A protein surface made of loops and short strands poses a mixed chemical problem. A binder has to cover small nonpolar patches while accommodating the charges and backbone groups between them, all of which give up water when buried. The target here, 4-hydroxy-4-methyl-2-oxoglutarate aldolase from Alphaproteobacteria, presented such a surface to a helical minibinder of 81 residues.

Target sequence: MQATTADLYDAHPQAVEVCDLQFRSFGRRMRFFGQCATLRTYENHLPILQALKANGTGRLLVVDGGGSLRVGLVGDRIAGIAVENNWAGIVIFGAIRDSTAVNQLDIGIKALGATARRGWKDTTEALEGPVEFGSVQFQPGSWIYADEDSVIVSPVELSLETPLVDETGATVA

Starting binder: QINYSKTEKKILKYYYKIYEMARKKEKIDEKKFRKYLKKLKKYYKKITDSRKYFAVALNILARRLKKRGYDELAKELEDVI

In silico complex, binder last:
Amino acid sequence: MQATTADLYDAHPQAVEVCDLQFRSFGRRMRFFGQCATLRTYENHLPILQALKANGTGRLLVVDGGGSLRVGLVGDRIAGIAVENNWAGIVIFGAIRDSTAVNQLDIGIKALGATARRGWKDTTEALEGPVEFGSVQFQPGSWIYADEDSVIVSPVELSLETPLVDETGATVA
Amino acid sequence: QINYSKTEKKILKYYYKIYEMARKKEKIDEKKFRKYLKKLKKYYKKITDSRKYFAVALNILARRLKKRGYDELAKELEDVI
Repeated sequence: MQATTADLYDAHPQAVEVCDLQFRSFGRRMRFFGQCATLRTYENHLPILQALKANGTGRLLVVDGGGSLRVGLVGDRIAGIAVENNWAGIVIFGAIRDSTAVNQLDIGIKALGATARRGWKDTTEALEGPVEFGSVQFQPGSWIYADEDSVIVSPVELSLETPLVDETGATVA
Repeated sequence: QINYSKTEKKILKYYYKIYEMARKKEKIDEKKFRKYLKKLKKYYKKITDSRKYFAVALNILARRLKKRGYDELAKELEDVI
């Protein structure tokens, strides 16, 4: 079973940054983790689709959608492609669409909400590289852990079996 | 779920000390930073299979230092790799 974000935070307070946003959960996976790929796009789903066509094994995608709730950046078709390519999940600073169908898929999605409107299809261009939202910088290759409570970020993979600090935050080892 | 070796735990010990310095708003104590980096480098040289793994973590830390204007310290981290 995947450790909770609260337990991981308590075991690694020096390594863990907590994203301050209140996300809704979509898809069947309430808990998911992996090394992130990142991109930035605004009300345009097409770059997300292109990114998710790559092999996603051990990975998740972090999307800086500018916080827009006007457009669903990911629907059931795009989420289905992510499942086909073994992506663990998607974290979206923005909205999704078709949540009923998305909720049948074996993937984890964190987003700000859901809306009916489709994205604009005018370009595949997106900015790759670090993105920042919720008081956290998401750098490509960072480890992301998500559950019902939070999205947390660490530069290294976390384990409850190797805590580097005690419950007071003092370094052990 | 990952299990770090004894040497890798030493790398993480000094990595976290530097990472915490880089996350804070306060001015970085560069003498202390370099003391921790020297110890990190010592243990980093002893690993083989996980070098690429820790290189990713070191680059993440270097980018954070550059964002804070500590380009020289960031270069010193990158030079470990």

Every structure and binding effect described here was computed, not measured. Each variant was built on the template, meaning the best design up to that point, and all mutations were in the binder.

The first variant, R63Y, replaced a helix 3 arginine that lay against the target's Gln139 and hydrogen-bonded to it. Taken on its own, the mutation was predicted to disfavor binding strongly. No reliable bound arrangement emerged, so the lost hydrogen bond was only a possible cause. The template kept Arg63.

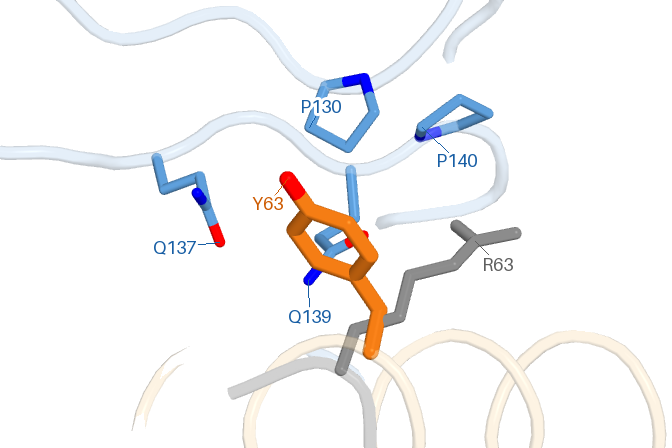
R63Y near target Pro130, Gln137 and Gln139, with the old side chain gray, the new one orange and target residues blue. Each close-up shows one of several predicted models, with close polar atoms joined by dashes; the text counts only contacts that most of the models share.

L12D put an aspartate in helix 1, where leucine had rested against the target's Val156 and Leu164. Its predicted effect was to weaken binding greatly, and the binder could not be placed with confidence. Burying a carboxylate between two hydrocarbon side chains would strip its water without supplying a polar partner, a likely source of the penalty.

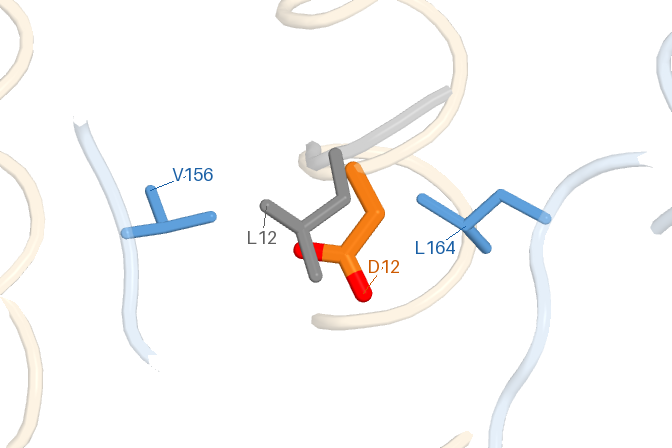
L12D overlaid on the template's pose, beside target Val156 and Leu164.

Q1T+L12V+Y53W shortened that same leucine, changed a terminal residue that only grazed the target, and enlarged Tyr53, which had contacted target Trp143 and hydrogen-bonded to the backbone of Glu157. With these mutations present, predicted binding was sharply diminished, and the bound geometry was uncertain. Valine may have fallen short of the nonpolar patch, or tryptophan may have fitted poorly, but the effects could not be separated.

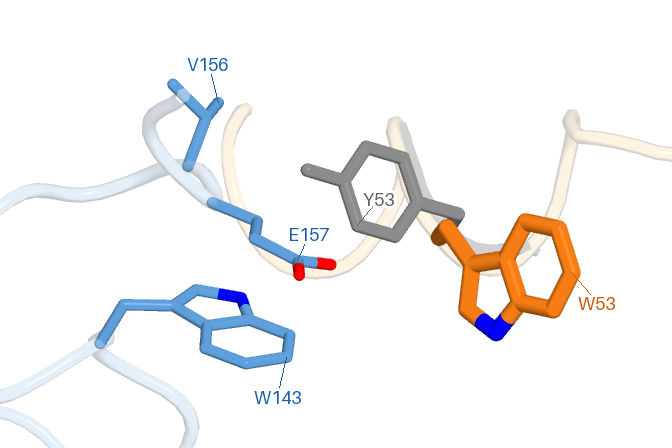
Y53W overlaid on the template's pose, with target Trp143, Val156 and Glu157.

In N3K+Y16L+D49K, the binder's Tyr16 had covered target Ala15, Val156 and Leu164, whereas Asn3 had made only glancing contact and Asp49 none that persisted. Placed in the template, the combination was computed to be highly unfavorable to binding and gave no dependable complex. Losing the broad ring was a plausible cause, although the two lysines could also have contributed.

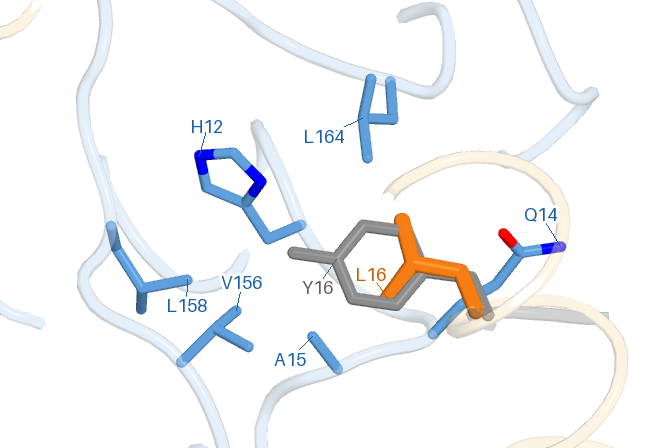
Y16L overlaid on the template's pose, among target residues including Ala15, Val156 and Leu164.

Y19F removed the hydroxyl from a helix 1 tyrosine that sat on target Ala15 and Pro155 and hydrogen-bonded to Glu17. When it was modeled, the complex was stabilized, and this variant became the template. Phe19 kept both nonpolar contacts, while the binder's Arg23 gained hydrogen bonds to the backbone of target Pro13 and Val16. Removing the hydroxyl may have let the arginine settle more closely against that loop.

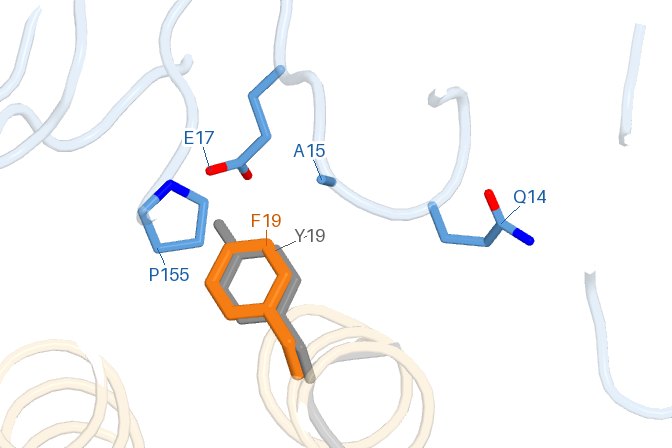
Y19F with target Gln14, Ala15, Glu17 and Pro155.

R23A truncated that arginine, which now bonded to the backbone of target Pro13, Gln14 and Val16 and leaned on Gln14 and Glu17. By itself, the mutation appeared to disfavor binding heavily in the prediction, leaving no well-defined complex. Alanine's methyl group could neither reach the loop nor donate hydrogen bonds, which probably explained the loss.

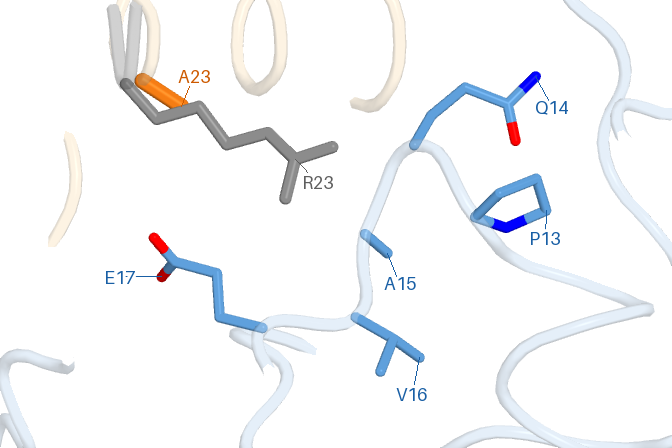
R23A overlaid on the template's pose, facing target Pro13 through Glu17.

R63Y was then made in the Phe19 template, where Arg63 touched target Pro130 and Gln139 without its earlier hydrogen bond. Here its computed effect was to strengthen binding, and it was carried forward. Tyr63 lay across Pro130, Gln137 and Gln139, and the binder's Gln1 gained contact with target Ser159. With no hydrogen bond to forfeit, exchanging arginine for a ring may have cost less. The same mutation had thus given opposite outcomes in templates differing by one hydroxyl.

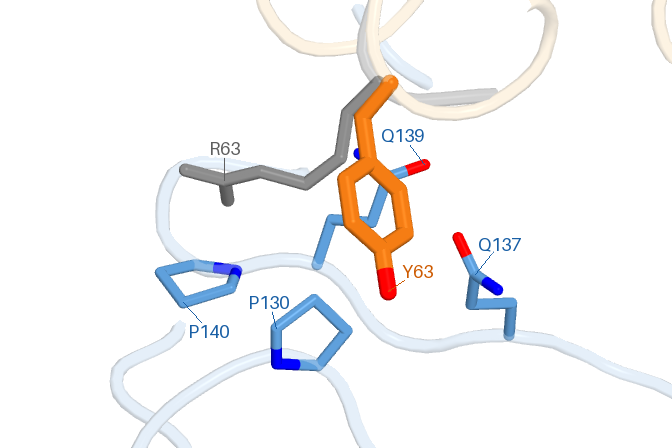
R63Y in the Phe19 template, beside target Pro130, Gln137, Gln139 and Pro140.

I2K+I60F+Y63F altered that new tyrosine along with Ile2, which touched target Glu157, and Ile60, which nestled against target Gln139 and Pro155 and made a backbone hydrogen bond with Gln139. In their presence, modeled binding was greatly diminished, and no trustworthy placement was found. A rigid ring at position 60 might have crowded the interface, though this variant did not isolate it.

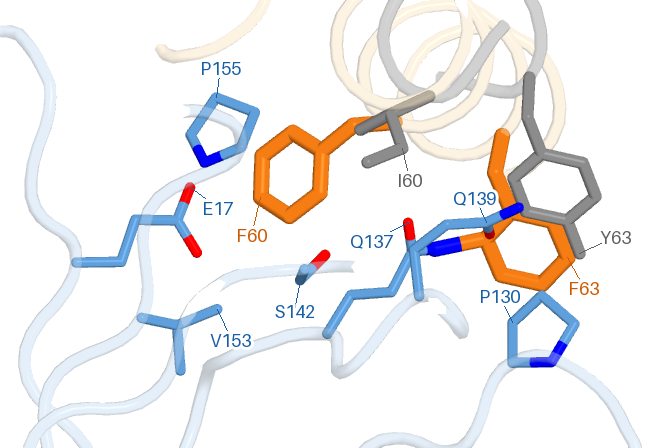
I60F and Y63F with target residues including Pro130, Gln139, Ser142 and Pro155.

R64K exchanged one cation for another in helix 3, where arginine formed a salt bridge with target Glu17 and a hydrogen bond with Gln139. In the template, this conservative change was predicted to be very unfavorable to binding. Lys64 retained the salt bridge but lacked the hydrogen bond. Arginine's broad guanidinium group may have been better at engaging two partners, although the contacts hardly accounted for so large a drop.

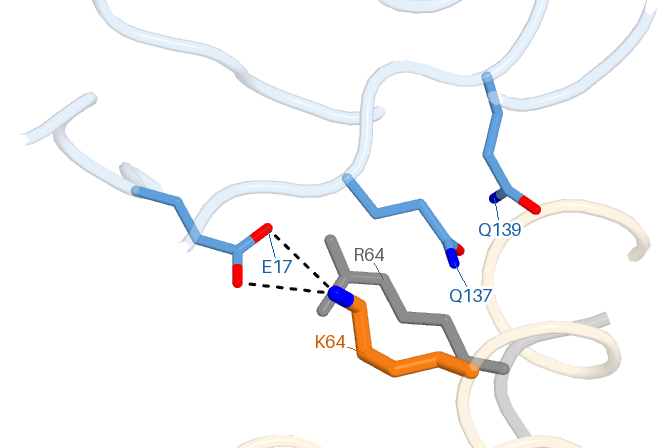
R64K with target Glu17, Gln137 and Gln139.

I2K was next made alone, replacing the isoleucine beside target Glu157. The modeled complex was essentially unaffected in stability, so the template kept Ile2. Lys2 still touched Glu157, without a salt bridge, and made a backbone hydrogen bond with target Ser159. Meanwhile, binder Gln1 lost its contact with Ser159, and binder Arg23 its bond to target Val16. These small changes may have canceled, and the result suggested that the earlier triple variant had suffered mainly from its phenylalanines.

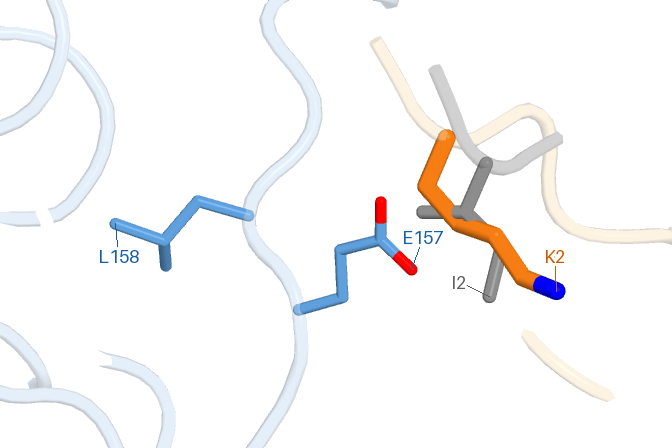
I2K beside target Glu157 and Leu158.

Y15F took the hydroxyl off a helix 1 ring resting on target Pro155. On its own, it was predicted to favor binding, and it joined the template. Phe15 kept the proline contact, while binder Gln1 slipped away from target Ser159. The contacts did not explain the gain, although a less polar ring may have been easier to bury.

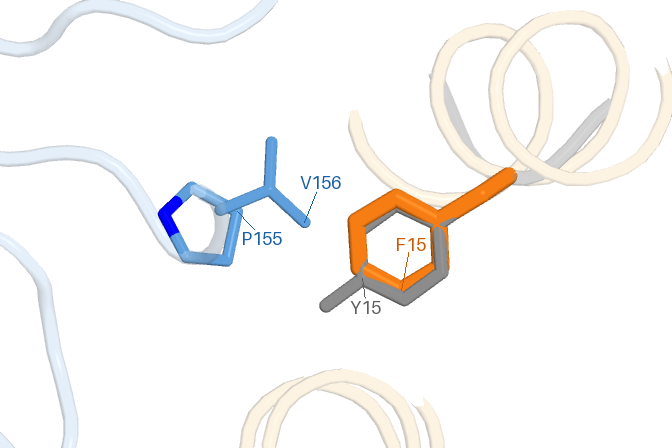
Y15F with target Pro155 and Val156.

R23K+F54W+L77V changed the arginine that held the backbone of target Pro13, Gln14 and Val16, plus residues in helices 3 and 4 that had no lasting target contact. Their joint effect was to strengthen predicted binding, and all three were carried forward. Lys23 preserved those backbone bonds, Trp54 brushed target Val156, and Val77 stayed off the interface. Binder Phe15 and Tyr53 gained packing against target Val156 and Glu157, respectively, while binder Arg64 lost its bond to Gln139. The helices may have shifted subtly, but no single mutation could be credited.

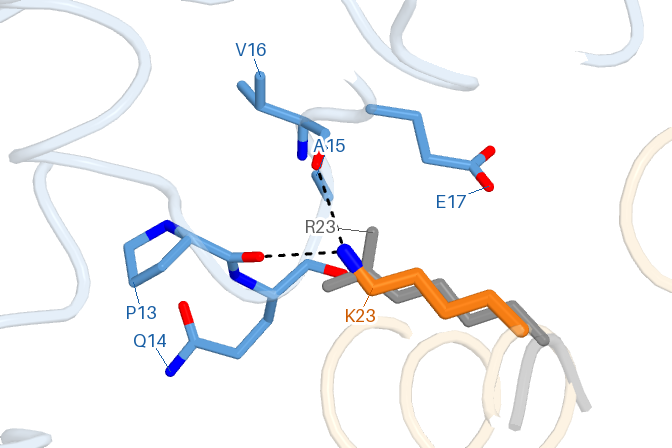
R23K facing target Pro13 through Glu17.

K13F replaced a helix 1 lysine that just reached target Leu164. In its presence, computed binding appeared about unchanged, and Lys13 was retained. Phe13 contacted target Val165 and Asp166, and binder Lys39 formed a salt bridge with target Glu167. These partners lay near the end of the target chain, where flexibility might have made extra contacts worth little.

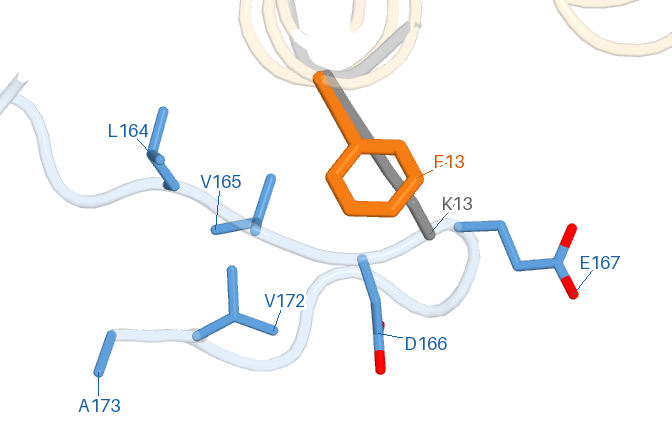
K13F with target residues including Leu164, Val165, Asp166 and Glu167.

Y16G removed a side chain that hydrogen-bonded to target His12 and spanned Gln14, Ala15, Val156 and Leu164. Introduced into the template, it seemed unfavorable to predicted binding and was not kept. Gly16 scarcely reached Gln14, although binder Glu20 gained a hydrogen bond to that residue and binder Trp54 settled onto target Val156. These contacts may have partly offset the missing ring and glycine's tendency to loosen a helix.

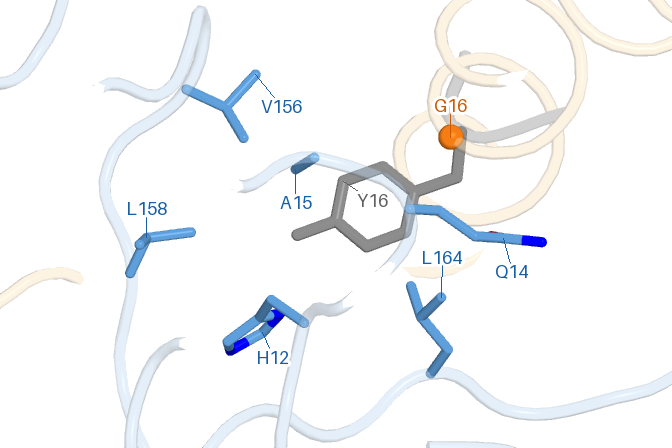
Y16G among target residues including His12, Gln14, Ala15, Val156 and Leu164.

F19Y+K23S+I60W restored the hydroxyl on the ring over target Ala15 and Pro155, shortened the backbone-binding lysine, and enlarged the isoleucine against target Gln139, Ser142 and Pro155. When this set was modeled, the complex was severely destabilized and its geometry became uncertain. Serine was probably too short and tryptophan too bulky, and tyrosine had already been the less favored ring at position 19, but their individual shares remained unknown.

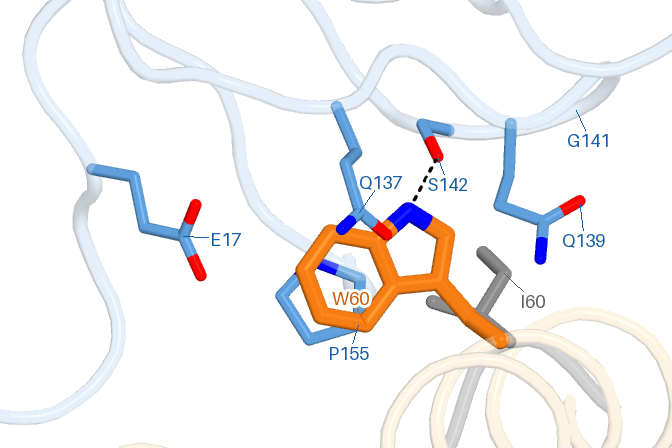
I60W overlaid on the template's pose, with target residues including Gln139, Ser142 and Pro155.

The best design overall therefore carried Y15F+Y19F+R23K+F54W+R63Y+L77V. It ranked far above the start in predicted binding, and its interface was modeled with confidence.

Final binder: QINYSKTEKKILKYFYKIFEMAKKKEKIDEKKFRKYLKKLKKYYKKITDSRKYWAVALNILAYRLKKRGYDELAKEVEDVI

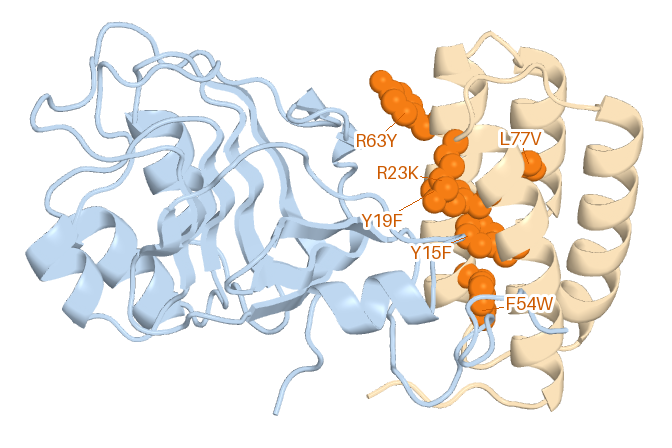
The whole final complex, with the target pale blue, the binder pale orange and side chains that differ from the start as orange spheres.

The predictions favored a largely nonpolar face on binder helix 1, covering target Ala15, Pro155, Val156 and Leu164 with leucine at position 12, phenylalanines at 15 and 19, and tyrosine at 16. At position 23 they favored a long, positively charged hydrogen-bond donor, lysine or arginine, reaching the target backbone from Pro13 to Val16.

On helix 3, the favored design kept Tyr53 against target Val156 and Glu157, a compact Ile60 beside Gln139 and Pro155, and arginine rather than lysine at 64, opposite Glu17. Tyr63 was preferred once Phe19 was present. Binder Lys67 paired with target Glu132 but was never varied, while positions 2 and 13 tolerated substitution without benefit. The predictions argued against an acid at position 12, against removing the reach of the side chains at 16 or 23, and, less certainly because other mutations came with them, against bulky aromatic rings at 60.